The surface this binder covered was a set of largely hydrophobic strands, flanked by a leucine-bearing helix and loop and rimmed with arginines and glutamates. It belonged to a type II toxin-antitoxin system RelE/ParE family toxin from Betaproteobacteria.

Target sequence: MLHVFIQPEAAQGLEAAVDYYAQAASPALAERFLIEFETTCANLAERPGIGSLRFAHLLEGAELRTWSLTRFPFRLFYFVEGDTLNILGVEHERRNIAPVPFRSSKKPD

Starting minibinder, 89 residues: NPLSKKERQALARRHKAQRKVVRKRLRKRYRRRVAEQGEEESEEEDEILDSLLNAILAFSNSRLPNTDFSAMSNAEVLETFKEVLKNAN

Predicted starting complex, target first:
Amino acid sequence: MLHVFIQPEAAQGLEAAVDYYAQAASPALAERFLIEFETTCANLAERPGIGSLRFAHLLEGAELRTWSLTRFPFRLFYFVEGDTLNILGVEHERRNIAPVPFRSSKKPD
Amino acid sequence: NPLSKKERQALARRHKAQRKVVRKRLRKRYRRRVAEQGEEESEEEDEILDSLLNAILAFSNSRLPNTDFSAMSNAEVLETFKEVLKNAN
Repeated sequence: MLHVFIQPEAAQGLEAAVDYYAQAASPALAERFLIEFETTCANLAERPGIGSLRFAHLLEGAELRTWSLTRFPFRLFYFVEGDTLNILGVEHERRNIAPVPFRSSKKPD
Repeated sequence: NPLSKKERQALARRHKAQRKVVRKRLRKRYRRRVAEQGEEESEEEDEILDSLLNAILAFSNSRLPNTDFSAMSNAEVLETFKEVLKNAN
């Protein structure tokens, strides 16, 4: 099982998302977002190969993987280095992609 | 001696400026390659590319703080991305 490390830029993206949900909706929704983020990181740390290499060609061989949260419109970018799962980015997705319906009380942007 | 607060702030500003230059160049390279292949630009991929570049350049700055990526060719930058992701522990 890999150890999760959230790189500074990803931490900024995560903090921005938590602040957005807390202010635009409720502290309870922000907590649910953080719980799903943490659960997702734990799952990826257990099975890091399940993330998509769909966008790796954009960096012409740099193997960053992506994973989209299920209930929130956010995408994680990550790579494995030694025993560490490195989260490089936590970015909002502009499209409504959740398989399970989900509502935000505010605009996604 | 470790860097002073003023020196760290100056370095961070320099890194940010360099990242803006490199992101713009690499996004232009992407658009050119898509056009040469006869493909339409994807707005989703362009947004994702910008996010990827921001993240990996910031990571690369932390690993290689004295490297001016804006002074490197696009090919050298892309190769360096692969190297920084391979540096285990």

Every structure and every change in binding here came from prediction, not measurement.

At the start, binder helix 2 laid I48, L52 and A55 across target F55, L58, F77 and L88, while binder E44 paired with the target's arginines. Helices 1 and 3 closed in around target L58, L59 and E60. Each variant was made from the working design, meaning the best so far, and compared with it. Mutations always refer to the binder.

For the I48E, N54S and L85F variant, binding was expected to be weaker than the starting design's. Binder E48 formed salt bridges with target R54 and R75 but lost the isoleucine's contact with target L58. On helix 3, F85 added target L59 and L88, while binder position 54 stayed unengaged. Burying a carboxylate beside target F55 may have cost more than the bridges repaid, though the mutations were not separated.

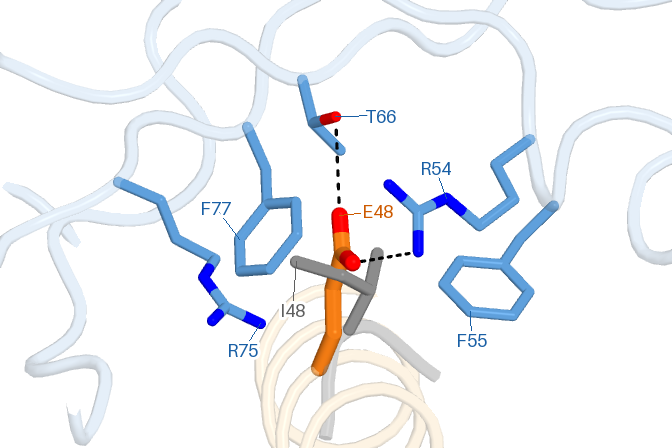
I48E near target R54, F55 and R75, with the old side chain in gray, the new one in orange and target residues in blue. Throughout, dashed lines are the polar contacts of just the one model drawn; the text follows the consensus of the predictions, so the two can differ.

Engineered into the starting design, R33Y, E47R, I48T and A58V tightened predicted binding. On helix 1, position 33 traded a salt bridge with target E60 for packing against target H57. Binder T48 kept touching target F55 and hydrogen-bonded to target R75, a plausible fit for a small polar residue where a greasy patch meets a charged rim. Binder V58 stayed against target E9, and binder R47 sat near the like-charged target R94. No single mutation could take the credit, and all four entered the working design.

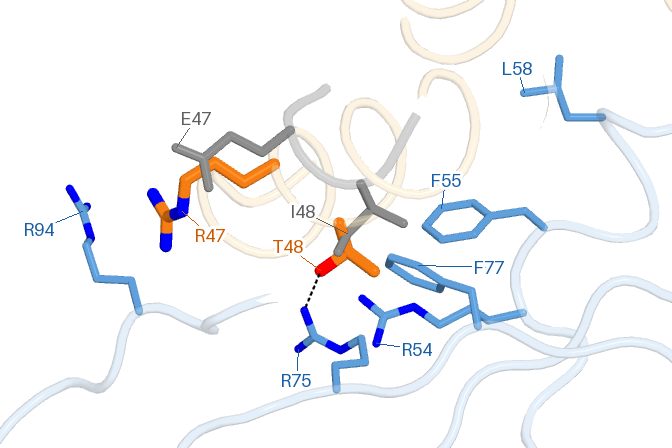
I48T and E47R with target F55, R75, F77 and R94.

The computed result for Y30M, Y33L and F59W was much weaker binding. Binder Y30 had rested against target F55, H57 and L58, binder Y33 against target H57, and binder F59 against target Q7, F79 and L88. The variant could not be placed reliably, so either the loss of both helix 1 rings or the bulk of tryptophan might have been responsible.

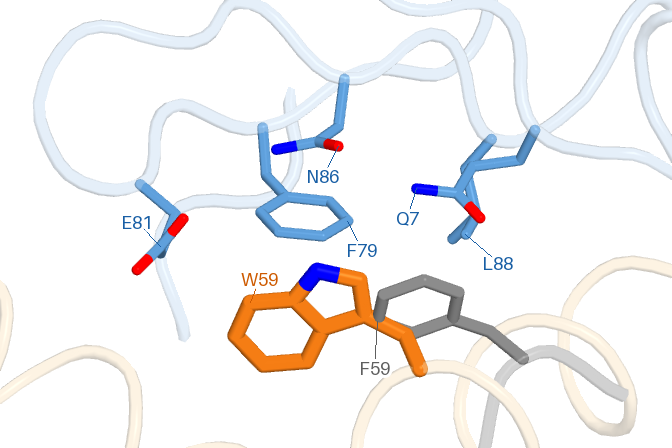
F59W beside target Q7, F79 and L88.

In this binder, L49N sharply reduced predicted binding. The helix 2 leucine had lain against target F55 and L58, and no dependable complex emerged with asparagine. The two residues are similar in size, which suggested that the trouble was a polar amide in a hydrophobic spot.

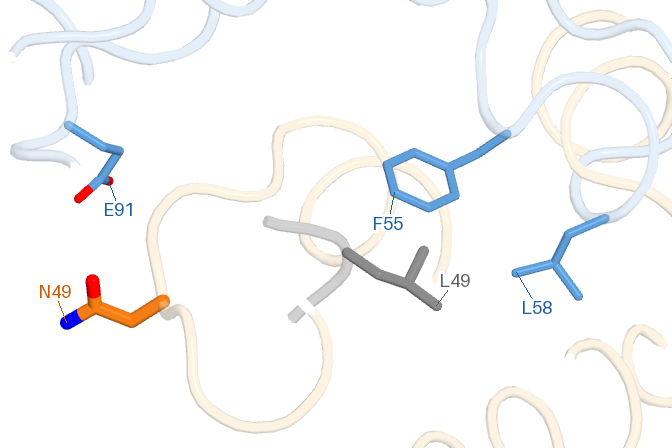
L49N laid onto the earlier pose, near target F55 and L58.

As far as modelled binding went, L26F was detrimental. The helix 1 leucine had only grazed target L58, whereas phenylalanine pressed against target L59 and the binder shifted. Binder R63 picked up target Q7 and E9, but binder Y30 lost target F55 and H57, and binder E44 lost target R54. The larger ring apparently made its contact at the expense of the overall fit.

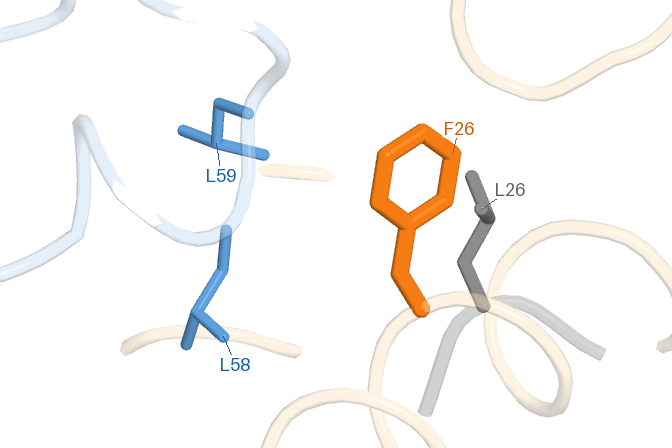
L26F next to target L58 and L59.

Following K82W, the complex was predicted to be far less stable. On helix 3, lysine had hydrogen-bonded to the backbone of target E60 and touched target A62. Tryptophan lay against target G61 and A62 without that bond, and helix 1 lost contacts with target H57 and L58. The flexible lysine may have helped pin this loop in a way the indole could not.

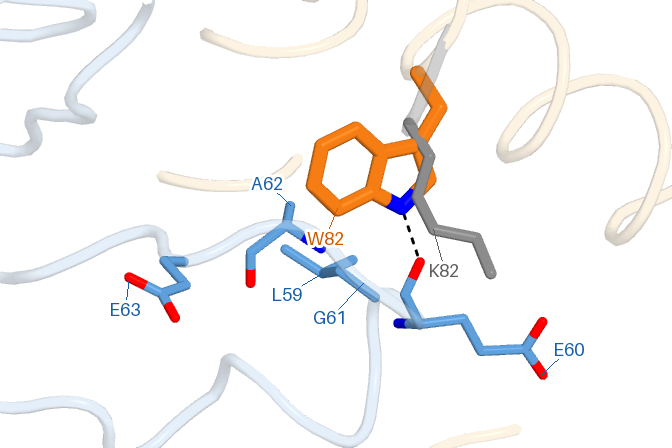
K82W along target E60, G61 and A62.

For the E44R, R47Y and V58P variant, expected binding fell far below the working design's. No trustworthy bound structure was obtained, but there were two suspects in helix 2. Binder E44 had paired with target R54 and R75, which would repel an arginine, and proline could have disturbed the helix beside target E9. Any benefit from removing the positive charge near target R94 was hidden.

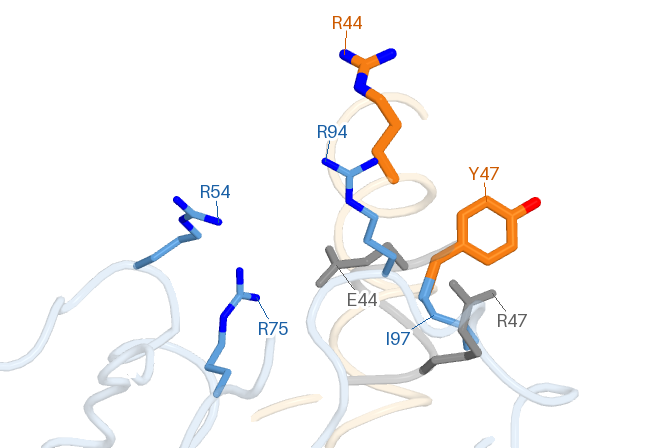
R47Y and E44R with target R54, R75 and R94.

Introduced into the working design, L49F roughly preserved predicted binding. Phenylalanine kept target F55 and L58 and reached target L59, while nearby contacts reshuffled: binder E45 gained a salt bridge to target R54, and binder Y30 lost target F55 and H57. Set beside L49N, this suggested that hydrophobicity mattered more here than exact shape. Leucine was retained.

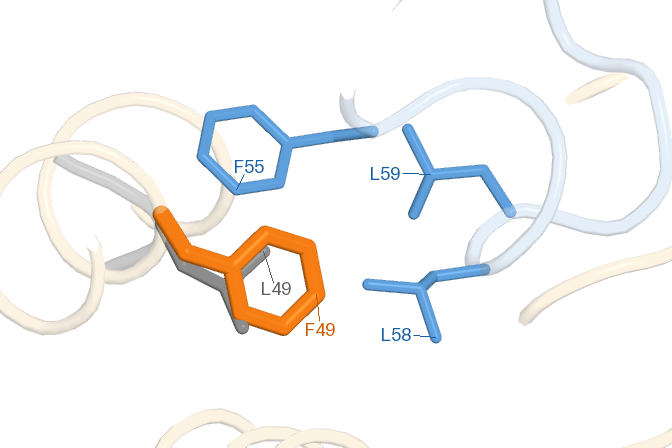
L49F with target F55, L58 and L59.

The calculation for K82I gave much weaker binding. Isoleucine touched target L59 and E60, but its side chain could not donate lysine's hydrogen bond to the target backbone. Binder Y30, E44 and L49 also lost contacts. With tryptophan faring similarly, hydrophobic packing looked like a poor substitute for the lysine.

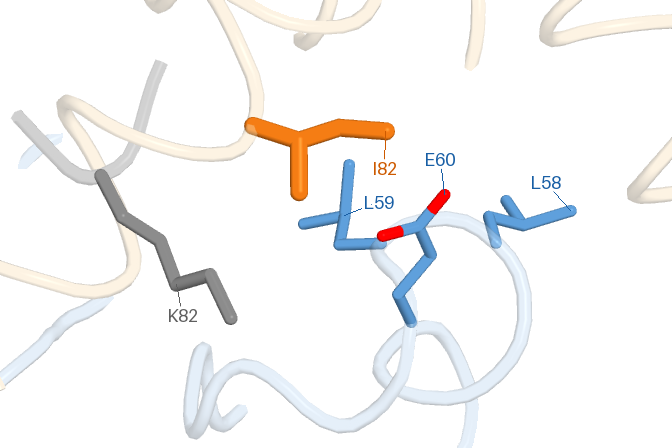
K82I beside target L58, L59 and E60.

S51R did not appreciably alter predicted binding. The helix 2 serine had touched target F77. Arginine kept that contact, lay along target E91 and hydrogen-bonded to the backbone of target H92 and R94. The cost of ordering and desolvating a long charged side chain perhaps cancelled those gains, and serine stayed.

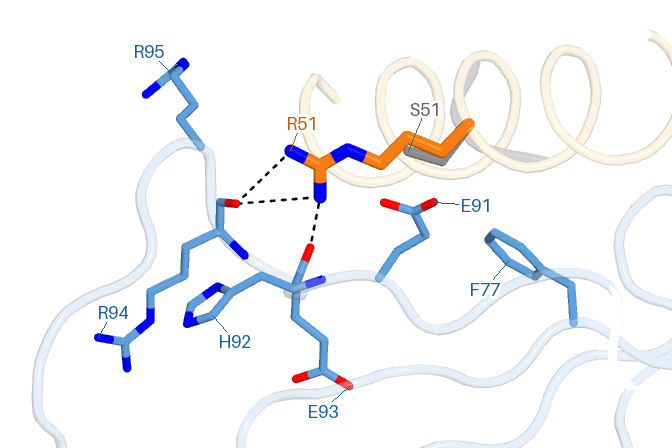
S51R with target F77, E91, H92 and R94.

For computed binding, the combination of Y30Q, K82V and A88K was strongly detrimental. It removed the binder's ring against target F55, H57 and L58 and its hydrogen bond to target E60, and put lysine where a loop alanine had met target F79 and E81. No convincing arrangement resulted. That agreed with the other replacements of binder K82, without isolating a cause.

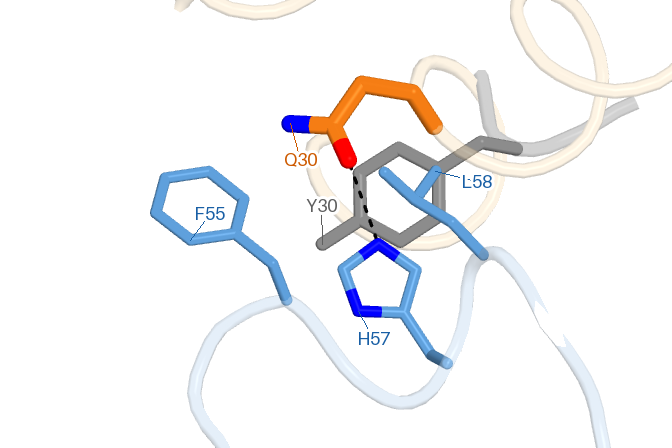
Y30Q near target F55, H57 and L58.

After R29W, E43Q, E45I and R63L, the modelled complex was less stable. Binder W29 still touched target L58 but gave up the salt bridge to target E60, and binder I45 met target F55 just as glutamate had. Binder Q43 and L63 had no lasting partners, and binder E44 lost target R54. Charge pairing seemed to have been surrendered for little new packing.

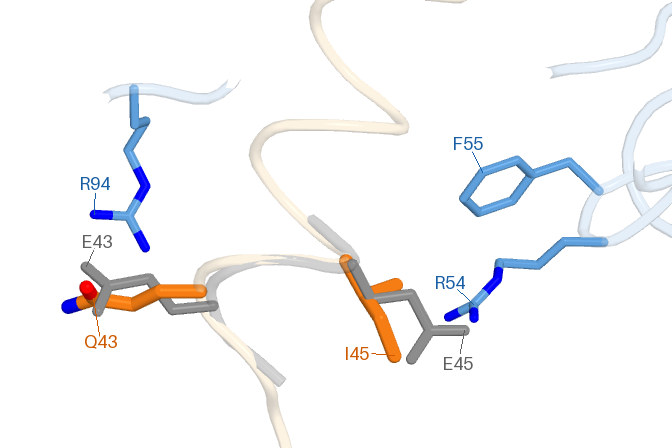
E45I and E43Q with target R54, F55 and R94.

For the L26I, E43S, L49N and I56W variant, binding was expected to be much weaker than the working design's. Its placement was too uncertain to read contacts from. L49N had done comparable damage alone and could have sufficed, although tryptophan may also have crowded the spot where binder I56 had met target L64.

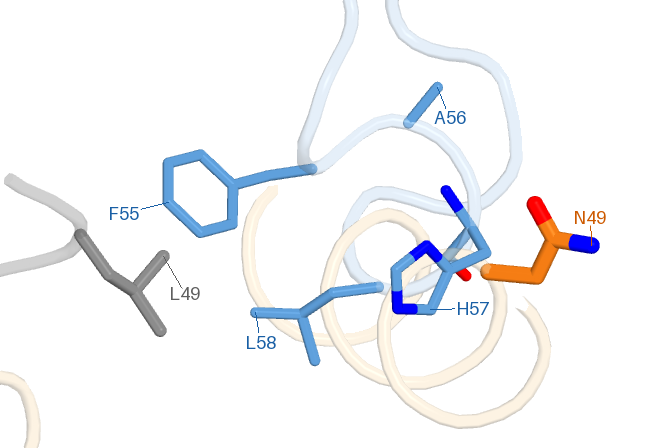
L49N laid onto the earlier pose, near target F55, A56, H57 and L58.

Built into the working design, L26W, R29M, T48W and N89K greatly loosened predicted binding. Binder W48 reached target T66 but lost threonine's hydrogen bond to target R75. Binder M29 let go of target L58 and E60, binder K89 lacked the hydrogen bond to target E81, and binder W26 merely brushed the target's leucines. The whole binder moved, possibly to accommodate the added bulk.

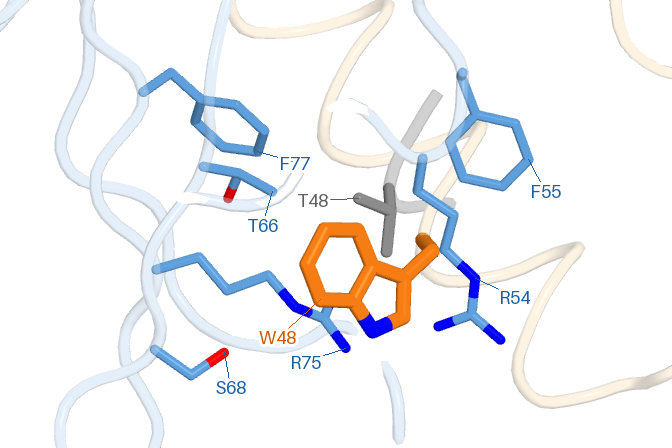
T48W among target F55, T66, R75 and F77.

L26N was computed to give far weaker binding, and no reliable complex was found. Leucine's marginal contact with target L58 did not explain so large an effect. Since phenylalanine had also fared worse, binder L26 may have helped seat helix 1, a job needing both suitable size and hydrophobicity.

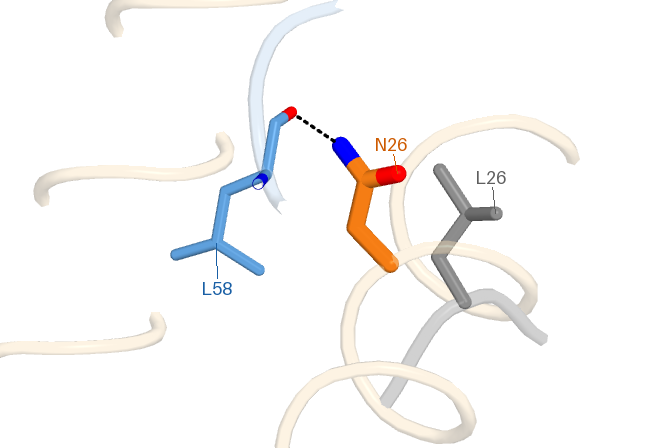
L26N beside target L58.

In this binder, A55V boosted predicted binding. The helix 2 alanine had touched only target L88, whereas valine also reached target F77, G89 and E91. Glycine leaves room on a strand's surface, and valine's extra methyl groups probably filled it. Binder N54 gained a hydrogen bond to target E91, although some packing elsewhere, including binder L49 on target L58, was lost. The mutation was carried forward.

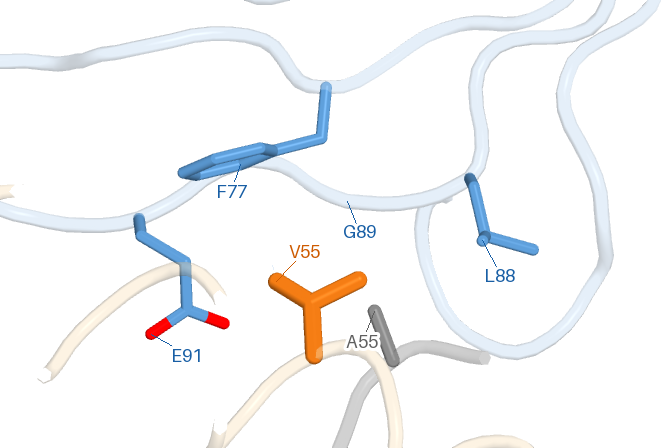
A55V with target F77, L88, G89 and E91.

In terms of modelled binding, E41L, I56L and F59H together were beneficial. Binder L56 kept target L59 and L64 and added target L88. Binder H59 stayed on target L88, touched target Q7 and hydrogen-bonded to target E9, which phenylalanine had only leaned against, so a polar ring plausibly suited this edge. In the binder's loop, L41 skimmed target R54 and F55. Elsewhere, binder Y30 and E39 engaged target R54, while binder R29 lost its bridge to target E60. All three mutations joined the working design, their separate shares unknown.

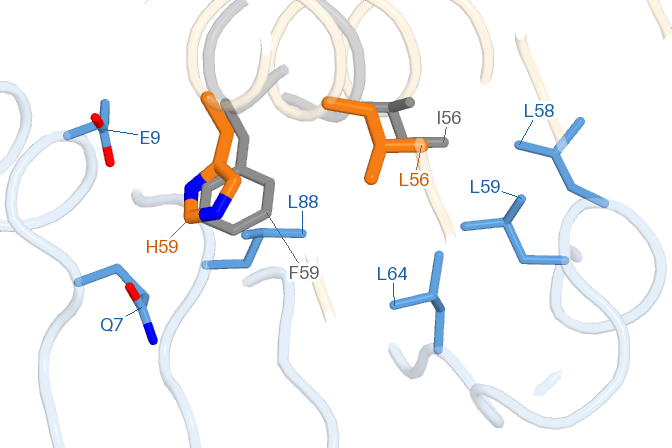
I56L and F59H with target Q7, E9, L59, L64 and L88.

Following Q37E, the complex was predicted to be about equally stable. Neither residue at this helix 1 position held on to the target. New links appeared from binder D50 to target R94 and from binder N89 to target N86, but brought no clear advantage, so glutamine remained.

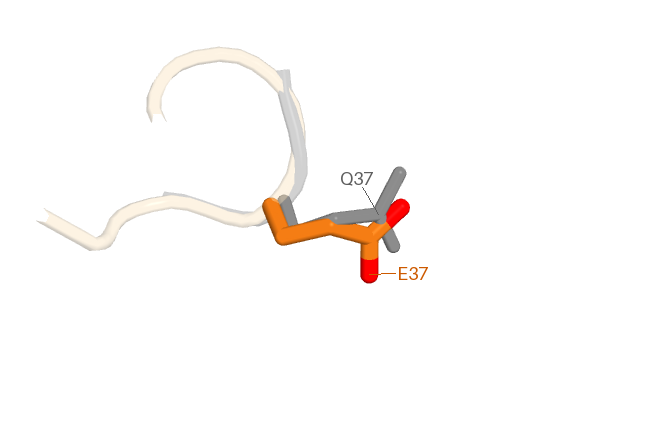
Q37E, with no target residue near enough to be drawn.

For the Y33F, E43N, L56E and L85N variant, expected binding was much weaker than the working design's, with no credible bound structure. Binder L56 had nestled among target L59, L64 and L88, and binder L85 against target F79 and L88. Putting a charge and an amide into that hydrophobic patch seemed a likelier cause than the conservative swap beside target H57 or the change at unengaged binder position 43.

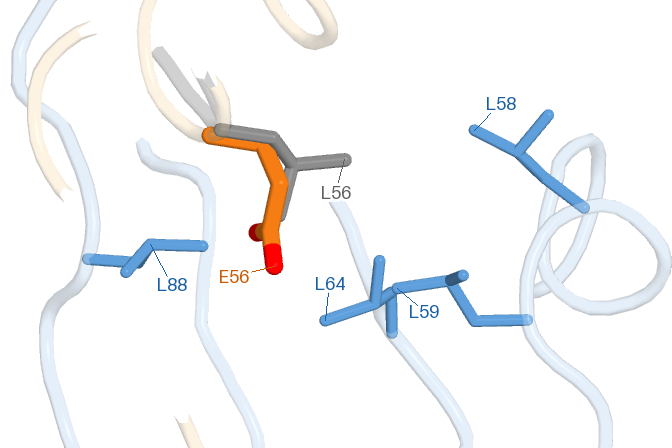
L56E laid onto the earlier pose, among target L58, L59, L64 and L88.

The best design overall carried R33Y, E41L, E47R, I48T, A55V, I56L, A58V and F59H. It was predicted to bind far better than the start, with a confidently modelled interface.

Final sequence: NPLSKKERQALARRHKAQRKVVRKRLRKRYRRYVAEQGEELSEEEDRTLDSLLNVLLVHSNSRLPNTDFSAMSNAEVLETFKEVLKNAN

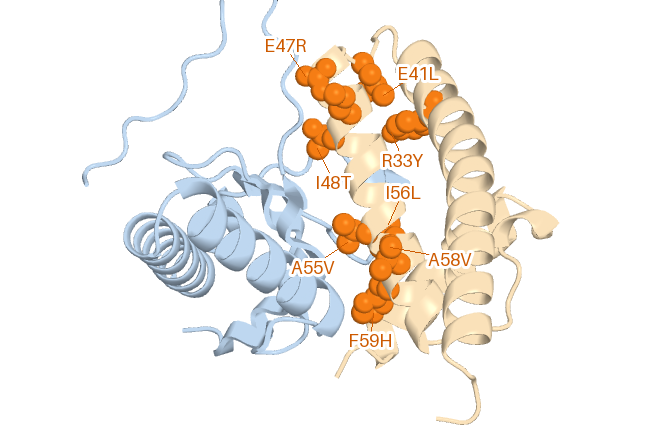
The whole final complex, with the target in pale blue, the binder in pale orange and side chains that differ from the start as orange spheres.

The predictions favored a hydrophobic stripe on binder helix 2, made of L49, L52, V55 and L56, covering target F55, L59, L64, F77 and L88, with support from L78, F81 and L85 on helix 3. Valine at binder position 55, over target G89, was the only gain traced to a single mutation. Around that core, the favored design combined packing with hydrogen bonding: binder Y30 at target R54 and F55, binder T48 at target R75, and binder H59 at target E9. Binder E39, E44 and E45 supplied negative charge opposite target R54 and R75. Leucine at binder position 26 and lysine at 82 were preferred to every replacement tried, although the lysine's hydrogen bond was absent from the final model, where it rested on target L59.

The predictions went against variants that put polar residues in the core, added bulky rings at binder positions 26, 48 or 82, or combined a charge reversal at 44 with a proline in helix 2, though several of these changes were seen only alongside others. Extra contacts alone often brought no predicted gain, and the better bet was a modestly sized side chain matched to the local polarity.